Engineer: The target is the phage ABA sandwich domain-containing protein, from Bacteria. Its sequence: MREQLISAGLWDPSNPNNPARSITAARQVMRRLAVRFRYQGQDAKGHYEYVVYEPQTGSTIATGRGETPAIAICRAALQARRRN
The starting antibody Fv: VH: QVQLVQSGAEVKKPGSSVKVSCKASGGIYKNYVIGWVRQAPGQGLEWVGSVYLTSGTANYARKFQGRVTITADKSSNIAYMELTSLRFEDTAVYYCARIVGDIDYYSGYWLYPDVEVWGQGTTVTVSS VL: QSALTQPPSASGSPGQSVTISCTGTYNDIGSLDYVSWYQQHAGKVPKLMIFEVDMRPSGVPDRFSGSKSGNTASLTVSGLQAEDEADYYCSSGVKNKILLVFGGGTKLTVL

Predicted complex (target, then binder):
């Protein structure tokens, strides 16, 4: 996770924190991406879901799911950066 | 597009009640939070309370506790704010607002709340 | 009385920079990591200009910027234009509550 974020330009390699293990660090990833995002809830398996969206249209740009909020946020940010 | 459309202006007498509606449309988001903010003439913005559209769970600012009821109709995506025992100082524009922000997953409290979308406002005038 | 204190007015000439402060006045506000700023022209609905202290929504000009130091958040409007004349409000969540608090507002006049 951390290496993917560094490669995407979303994490400073000199920062020793792991965004996948810290919700505070995961939020800094979204701040670097400069997007609106929100908690969507948990799925049937209890996994956390976060979405990146365009506020004016309400369109979902990216979705991330994970066992923790930090993982879900990081996955949503990586998807948003890829612009799939 | 996400839109909040409110009911029309109201003129009320002191001691009566007013109920303002707010219809949310144009979005497919789950877990909408509708907040209510008022602004008396020439005054600042004042928080009233909120409701989750899906669950109907409401929260009220202390100043309005006991006089305000905020409800939601999930099937129609309409939120309502009812204010009772109206006084002259309740004369204001009442805005509904879509509240956005992250949630502390341990407590369920808001971490970074802000207002993403505002309704057009509903003028409530209390006069004898 | 608001738990967020703003100066009641601010002014500047076209092209100048103006900074509006927002100071937390009570312990129950917590940190100002949650500060947002709203612009409201007379007779209009408010518009979100800054969220999470210094983040700018899509469509907000980059001459609007936010910052914080200690218990004071700031909105800076650079390259001041006549259209920037409006009321400006800061807001914050409250620690461990489902609640927004607004500052008292600052009337920005363009001279």
């Amino acid at each position: 996770m951390r290496e993917q974020l560094i490669s995407a330009g979303l994490w400073d390699p000199s920062n020793p924190n792991n965004p996948a293990r810290s919700i505070t660090a995961a939020r800094q990833v979204m701040r670097r991406l400069a997007v609106r995002f929100r908690y969507q809830g948990q799925d049937a398996k209890g996994h956390y879901e976060y979405v990146v969206y365009e506020p004016q249209t309400g369109s979902t740009i990216a979705t991330g799911r994970g066992e923790t909020p930090a993982i879900a946020i990081c996955r949503a940010a990586l998807q948003a950066r890829r612009r799939n | 597009q996400v839109q909040l459309v409110q009911s029309g202006a109201e003129v009320k007498k002191p001691g009566s009640s007013v109920k303002v509606s707010c219809k949310a449309s144009g979005g497919i988001y789950k877990n909408y939070v509708i907040g209510w903010v008022r602004q008396a003439p020439g005054q600042g913005l004042e928080w009233v309370g909120s409701v989750y559209l899906t669950s109907g769970t409401a929260n009220y600012a202390r100043k309005f506790q006991g006089r305000v009821t905020i409800t939601a109709d999930k099937s129609s995506n309409i939120a309502y704010m009812e204010l009772t025992s109206l006084r002259f100082e309740d004369t204001a524009v009442y805005y509904c607002a879509r509240i956005v922000g992250d949630i502390d997953y341990y407590s369920g409290y808001w971490l970074y709340p802000d207002v993403e979308v505002w309704g057009q406002g509903t003028t409530v005038t209390v006069s004898s | 009385q608001s738990a967020l204190t703003q100066p009641p007015s601010a002014s500047g000439s076209p092209g100048q920079s103006v900074t509006i402060s927002c100071t937390g006045t009570y312990n129950d506000i917590g940190s100002l990591d949650y500060v947002s700023w709203y612009q409201q022209h007379a007779g209009k609905v408010p518009k979100l200009m800054i969220f999470e202290v210094d983040m700018r929504p899509s469509g907000v000009p980059d001459r609007f910027s936010g910052s914080k130091s200690g218990n004071t958040a700031s909105l800076t409007v650079s390259g001041l234009q006549a259209e920037d004349e409006a009321d400006y409000y800061c807001s914050s969540g409250v620690k461990n509550k489902i609640l927004l608090v607004f500052g008292g507002g600052t009337k920005l006049t363009v001279l």

Analyst: Every structure here is a model, and every verdict on binding is a prediction resting on a computed score for the modelled interface, not a measurement.

Engineer: The first mutant carries two changes in the heavy chain (HC; LC is the light chain, and each is numbered sequentially): Y29→F in CDR-H1 and D114→Y in CDR-H3. How does it compare with the baseline?

Analyst: Predicted affinity falls sharply, so the starting design remains the baseline. There, HC Y29 lies against target R38 and G58, while HC D114 forms a salt bridge with target R36. The mutant has no trustworthy modelled pose, so its new contacts can't be read. One likely factor is that tyrosine at 114 has no negative charge to offer R36, but the pair doesn't show which change matters more.

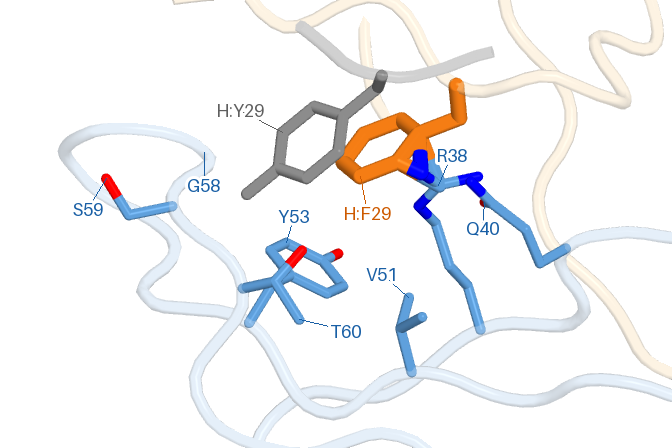
Close-up of HC Y29→F near target R38 and G58, with the old side chain in gray, the new one in orange and the target's residues in blue. The close-ups each come from a single predicted structure, whose polar contacts are dashed; a bond that most other predictions lack is treated as absent in the text.

Engineer: Next are two arginines on HC: N31→R in CDR-H1 and D102→R in CDR-H3. What do they do?

Analyst: This mutant is computed to be strongly unfavorable, and the baseline stands. Neither original residue does much: HC N31 has no lasting contact, and HC D102 only grazes target Y39. The model can't place the arginines reliably. This face of the target already holds R27, R31, R36 and R38, so added positive charge is probably repelled. The two changes aren't separated.

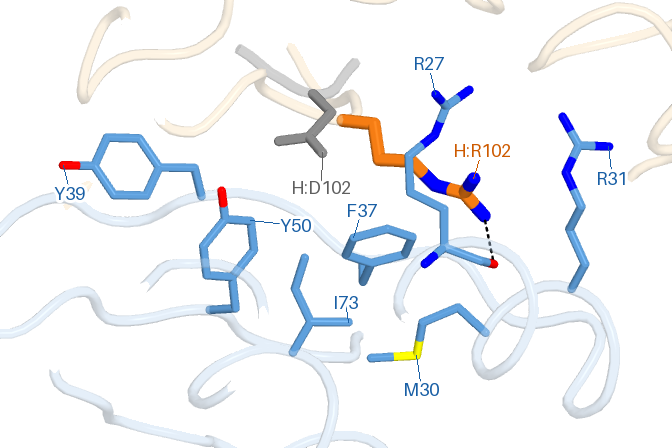
Close-up of HC D102→R, with target residues R27, R31 and Y39 among those drawn.

Engineer: Now a single change, HC D114→S. Serine is small and polar but uncharged. Is that enough beside R36?

Analyst: Apparently not: predicted affinity decreases by a large margin, and the baseline is unchanged. The aspartate's salt bridge with target R36 is the only contact modelled for this residue, and serine can't replace it. The mutant's own pose is too uncertain to interpret, but with nothing else altered, the drop belongs to this position. Loss of the negative charge is the simplest inference.

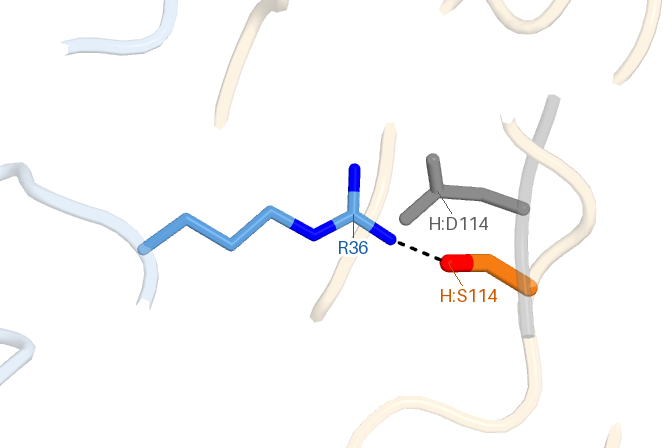
Close-up of HC D114→S beside target R36.

Engineer: The same position takes a large aromatic in the next mutant, D114→F, along with Y32→D in CDR-H1, both on HC. And the result?

Analyst: Again a steep predicted loss, with the baseline kept. HC Y32 makes no lasting contact beforehand, whereas HC D114 holds its salt bridge with target R36. No dependable pose emerges for either new side chain. Phenylalanine, like serine, has no charge to pair with R36, which probably contributes, though the change at 32 may add to the loss.

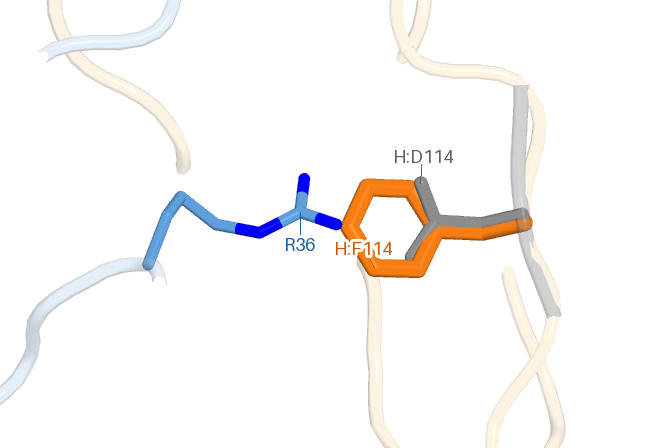
Close-up of HC D114→F beside target R36, with the mutant laid onto the earlier design's pose.

Engineer: Consider HC K30→Y alone, in CDR-H1. The lysine sits at the edge of the interface, close to target Q40. What does tyrosine do there?

Analyst: Predicted affinity increases, and this mutant becomes the baseline. Lysine makes only a marginal contact with target Q40; tyrosine rests against target G41 instead. The whole pose shifts, and LC M55 loses its contact with target A34. Tyrosine's broader, uncharged surface may suit this edge better, but the shift makes that a tentative reading.

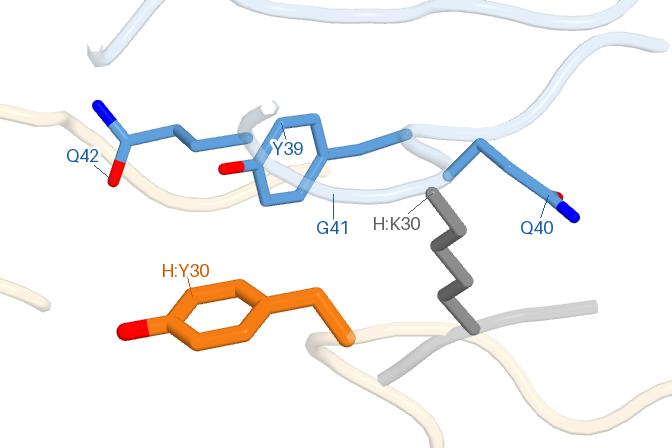
Close-up of HC K30→Y near target Q40 and G41, with the old binder laid onto the new pose.

Engineer: With Y30 in place, HC V100→Y goes into CDR-H3, again alone. Valine is small here; how does a much larger aromatic fare?

Analyst: It is computed to be highly unfavorable, so the baseline keeps V100. That valine only skims target R36 and Y53, so little direct contact is at stake. The tyrosine has no reliable modelled position, and the contacts don't explain the size of the drop.

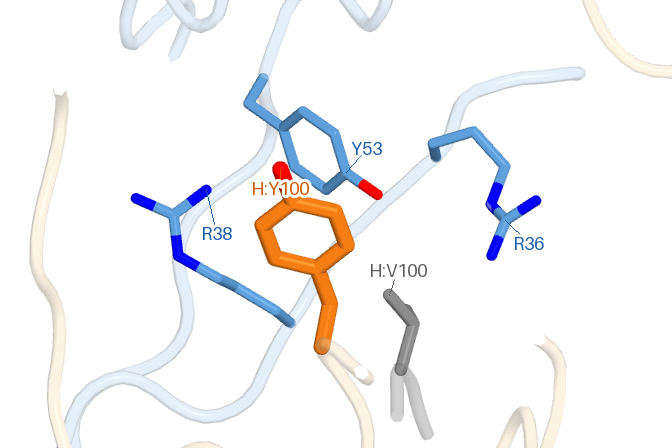
Close-up of HC V100→Y near target R36 and Y53, with the mutant laid onto the earlier design's pose.

Engineer: The next mutant spans both chains: HC Y109→D in CDR-H3 and LC F51→Y in the framework. Where does it land?

Analyst: Predicted affinity rises, and both changes are carried forward. HC 109 has no lasting target contact as either residue. At LC 51, the ring lies against target R36 before and after. Nearby, LC E52 gains packing against target R31, and LC M55 regains A34. Tyrosine keeps the aromatic surface while adding a polar hydroxyl, which may suit a charged neighbor, but the benefit can't be assigned to either change.

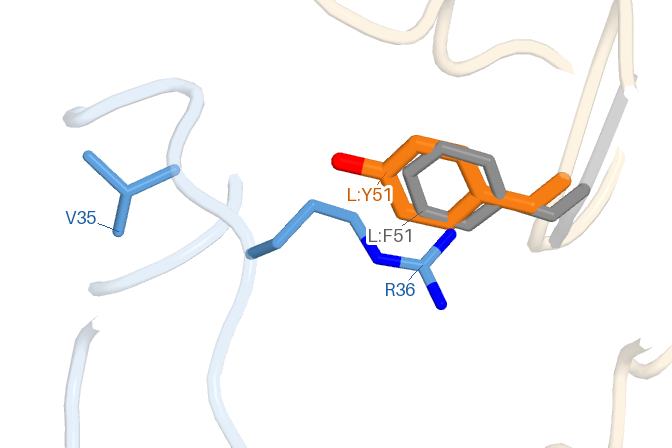
Close-up of LC F51→Y beside target V35 and R36.

Engineer: Now HC Y30→K, which restores the original lysine, together with LC M55→L in CDR-L2. Does the baseline hold?

Analyst: It is replaced: the mutant is computed to be favorable, and both changes are kept. HC Y30 only brushes target Q40 by this stage, and K30 makes no lasting contact. LC M55 touches target R31 and A34; L55 keeps only R31. The pose shifts, costing HC Y29 its contact with Q40, N31 its contact with Y39, and D102 its hydrogen bond to Y50. In return, HC V2, in the framework, gains a backbone-to-backbone hydrogen bond with target Q56 and packing against Q56 and T57. That new anchor may be what pays, but neither change is isolated.

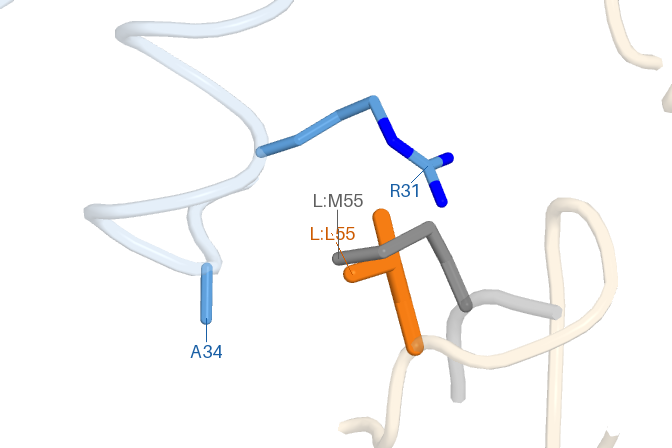
Close-up of LC M55→L beside target R31 and A34.

Engineer: HC V100→Y returns on this new baseline, now with HC Y29→Q in CDR-H1. What happens to predicted affinity?

Analyst: It decreases, and the baseline stays. This time Y100 can be placed: it covers target R36 and its side chain hydrogen-bonds to the backbone of F37. HC Y112 also gains a hydrogen bond to R27, and E116 reaches Y53. Against that, Q29 loses the contact Y29 makes with target R38, V2 loses T57, and E116 loses its side-chain hydrogen bond to Q56. Swapping an aromatic ring for glutamine probably weakens the hold on R38, though the two changes remain entangled.

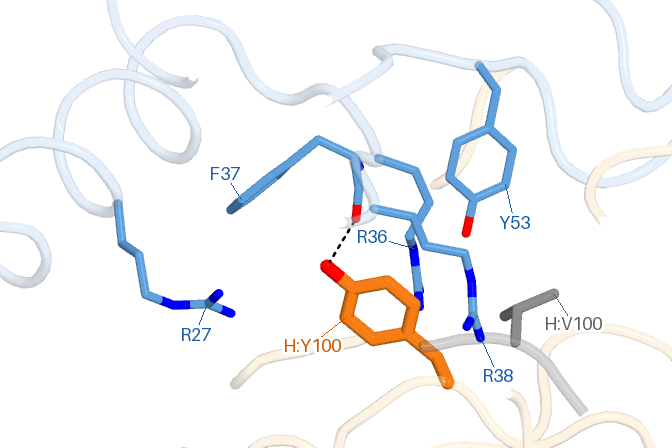
Close-up of HC V100→Y with target residues R36, F37 and Y53 among those drawn.

Engineer: Next, HC I103→W in CDR-H3 and LC L55→E in CDR-L2. Isoleucine sits against target Y39 and leucine against target R31. How do the replacements do?

Analyst: Predicted affinity drops heavily, and neither change is retained. W103 loses lasting contact with Y39, and E55 only grazes R31 despite its opposite charge. The pose shifts, V2 loses its packing against target Q56 and T57, and HC D102 loses its hydrogen bond to the backbone of Y39. Tryptophan may simply be too bulky for isoleucine's place, but the glutamate could share the blame.

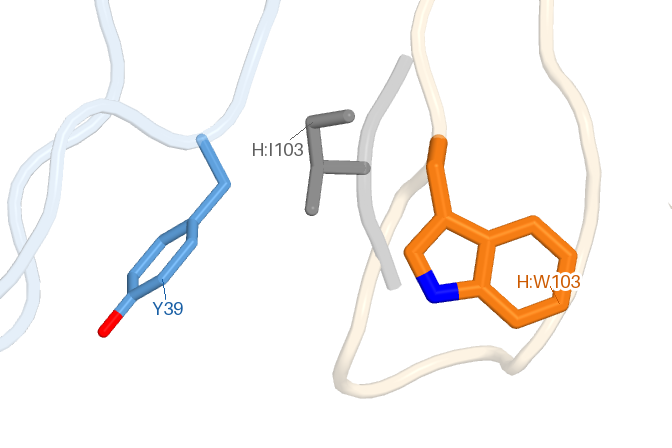
Close-up of HC I103→W beside target Y39.

Engineer: Position 103 gets a small polar residue this time, HC I103→N, paired with HC E116→D in the same loop. The second keeps its charge but loses length. What is the verdict?

Analyst: Strongly unfavorable, by computation; the baseline is retained. N103 has only a trace of isoleucine's contact with target Y39. In the baseline, E116 forms a salt bridge with target R36, packs against R36 and P55, and hydrogen-bonds to Q56 through both backbone and side chain. D116 keeps none of these and instead hydrogen-bonds to Y53. Aspartate's shorter side chain may not reach R36, though the mutant can't separate that from the loss at 103.

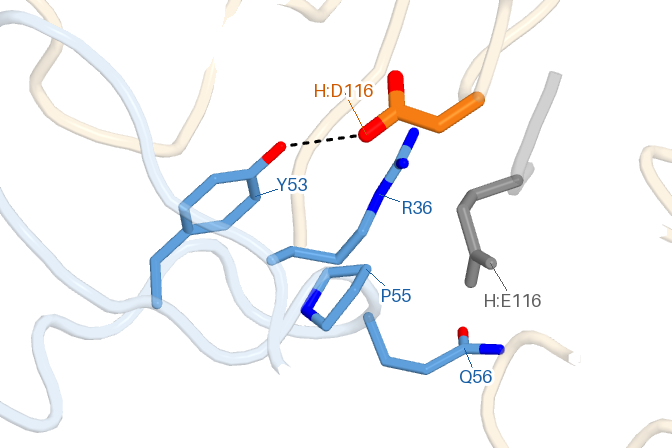
Close-up of HC E116→D near target R36, Y53, P55 and Q56.

Engineer: What about HC D104→S in CDR-H3 with LC L55→I, a swap between two greasy side chains of equal size?

Analyst: Predicted affinity falls, though not drastically, and the baseline is unchanged. HC 104 stays at the fringe of target Y39 either way. I55 keeps the contact with target R31 and adds A34, so its local packing looks no poorer. Elsewhere, LC E52 loses its salt bridge with target R27, which may account for some of the decline. Which change causes that is unclear.

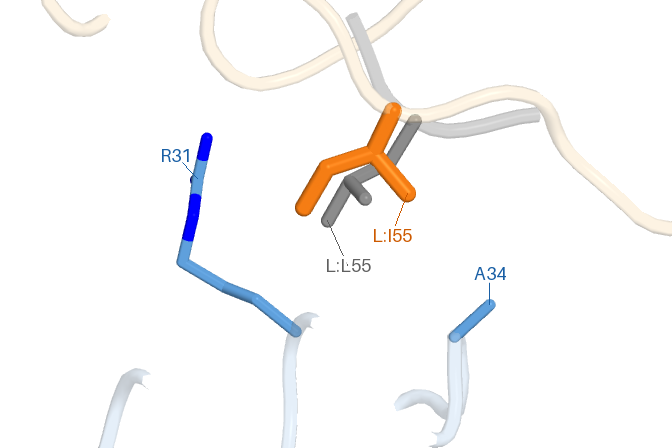
Close-up of LC L55→I beside target R31 and A34.

Engineer: Two acidic positions change next: HC D114→G, and LC E52→D in CDR-L2. How does the mutant rank?

Analyst: Far below the baseline in predicted affinity. The baseline's D114 pairs with target R36, while LC E52 forms salt bridges with target R27 and R31 and a hydrogen bond from its own backbone to R31. The mutant has no credible pose. Glycine has no side chain to pair with R36, and that alone could hurt; the cost of shortening E52 can't be judged here.

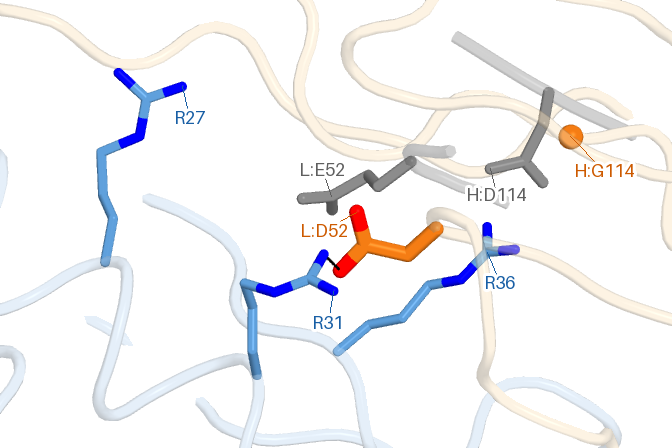
Close-up of LC E52→D and HC D114→G with target R27, R31 and R36.

Engineer: HC E116→D comes back, now with LC Y51→A. Alanine removes the ring that lies on target R36. What follows?

Analyst: A large predicted loss, and the baseline carries on. Both original residues engage target R36, Y51 by packing and E116 by packing and a salt bridge; E116 also contacts P55 and Q56. The mutant's pose is too uncertain to show what survives. Losing the aromatic surface and shortening the acid would both be expected to loosen the grip on R36, but their shares are unknown.

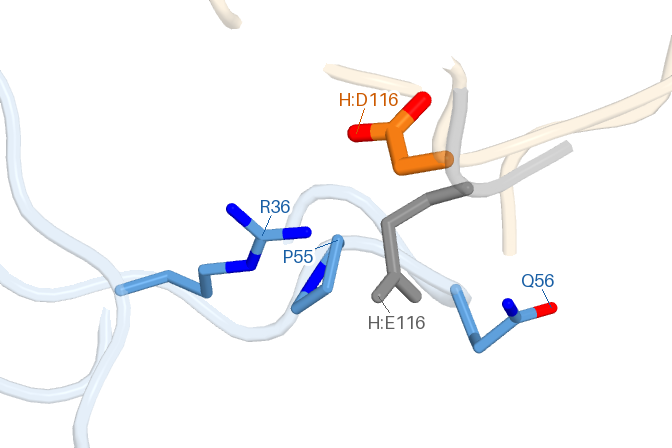
Close-up of HC E116→D near target R36, P55 and Q56, with the mutant laid onto the earlier design's pose.

Engineer: A gentler change at the same LC position, Y51→F, restores the starting residue. With it comes LC N96→S in CDR-L3. Where does that leave us?

Analyst: With the same baseline, since predicted affinity decreases. F51 still lies against target R36, and LC 96 has no lasting contact as either residue. The visible loss is at a distance: HC E116 gives up both its backbone and side-chain hydrogen bonds to target Q56. The missing hydroxyl at 51 may play a part, but the contacts don't show how, and N96→S isn't ruled out.

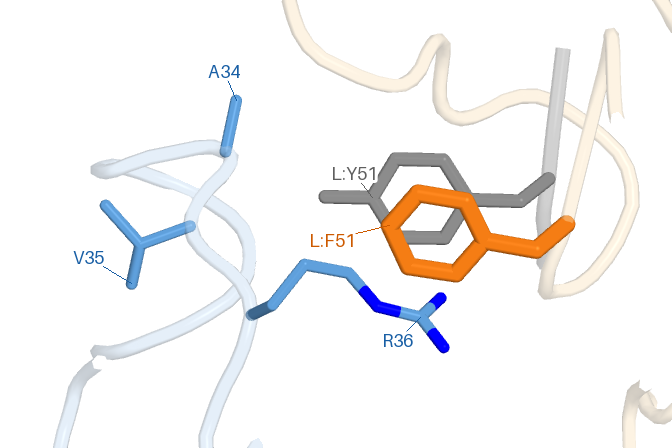
Close-up of LC Y51→F near target A34, V35 and R36.

Engineer: Now two CDR-H3 changes on HC: R98→Y, which removes a positive charge close to target R38, and Y105→F. Does relieving that like-charge pair pay off?

Analyst: Not in this combination: it is computed to be unfavorable, and the baseline stays. Y98 does look better locally, packing against R38 and hydrogen-bonding to it. F105 keeps tyrosine's contacts with target I23, Y39, Y48 and P69. But the pose shifts, and although HC Q1, K30 and E116 gain contacts, V2 loses its backbone hydrogen bond with Q56 and its packing against Q56 and T57. Losing that anchor may outweigh the gains.

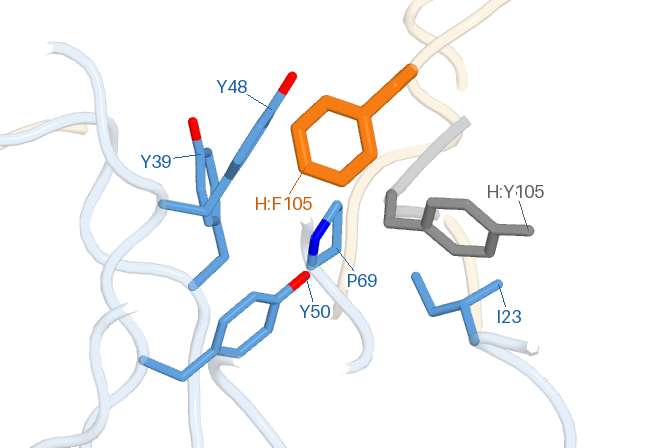
Close-up of HC Y105→F with target I23, Y39, Y48 and P69, the old binder laid onto the new pose.

Engineer: HC Y105→F appears once more, this time with LC L55→D. What is the outcome?

Analyst: Predicted affinity falls steeply, and the baseline is untouched. Y105 packs into the patch formed by target I23, Y39, Y48 and P69, and L55 lies against R31. No believable pose is available for the mutant. Aspartate gives up leucine's greasy surface, a plausible cause, but the loss can't be pinned on either change.

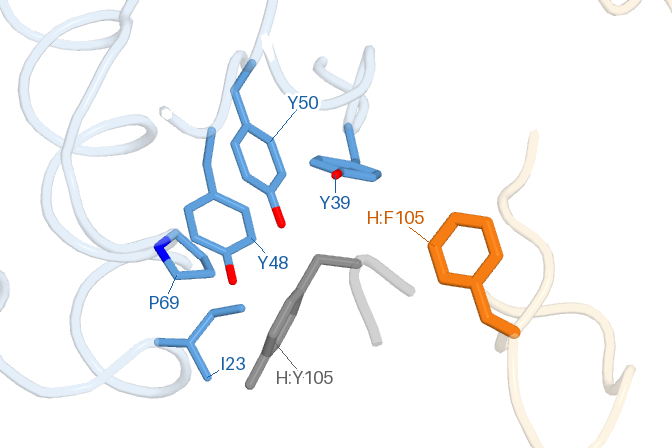
Close-up of HC Y105→F with target I23, Y39, Y48 and P69, the mutant laid onto the earlier design's pose.

Engineer: Which design finishes best, then?

Analyst: The mutant that restores HC K30 and adds LC M55→L. Compared with the start, it carries HC Y109→D, LC F51→Y and LC M55→L. Its predicted affinity is far higher than the starting design's, with moderate confidence in the modelled interface.
The final design: VH: QVQLVQSGAEVKKPGSSVKVSCKASGGIYKNYVIGWVRQAPGQGLEWVGSVYLTSGTANYARKFQGRVTITADKSSNIAYMELTSLRFEDTAVYYCARIVGDIDYYSGDWLYPDVEVWGQGTTVTVSS VL: QSALTQPPSASGSPGQSVTISCTGTYNDIGSLDYVSWYQQHAGKVPKLMIYEVDLRPSGVPDRFSGSKSGNTASLTVSGLQAEDEADYYCSSGVKNKILLVFGGGTKLTVL

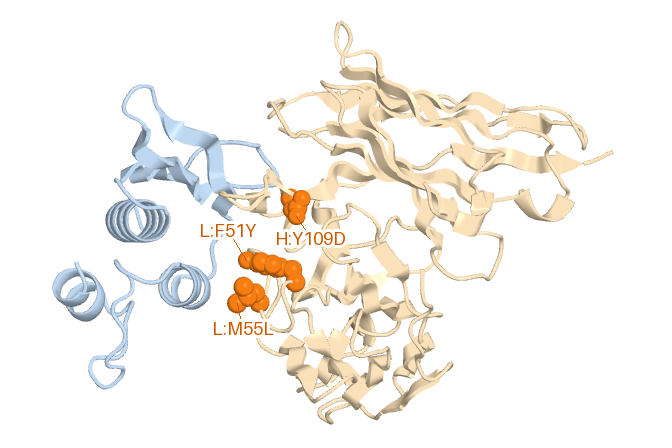
The whole final complex, with the target in pale blue, the binder in pale orange and the side chains that differ from the start as orange spheres.

Engineer: What does this target want from a binder?

Analyst: The predictions favor acids facing its arginines. HC D114, opposite R36, is the clearest case: serine alone is costly, and tyrosine, phenylalanine and glycine all fail in company. HC E116 seems to need glutamate's length as well as its charge, since both mutants with aspartate fall sharply, though each carries another change. LC E52 and D54 pair with R31; D54 is never varied.

Between the charges, the predictions favor fitted packing. HC Y105 fills the patch of I23, Y39, Y48 and P69, and HC I103 suits Y39 better than tryptophan or asparagine appears to. LC 51 wants an aromatic ring on R36, with tyrosine seemingly ahead of phenylalanine. LC 55 favors leucine; isoleucine's mutant loses less than those with glutamate or aspartate. Except for D114, these comparisons all come from paired changes. HC V2 is worth protecting too, as its contacts with Q56 and T57 arrive with a gain and are weakened or lost in several weaker mutants.

What to avoid: extra positive charge near the arginines, neutral replacements at HC 114, and tyrosine at HC 100, which is unfavorable alone and no rescue in a pair. HC 30 stays unsettled, because tyrosine helps in one baseline and lysine returns with a gain in another.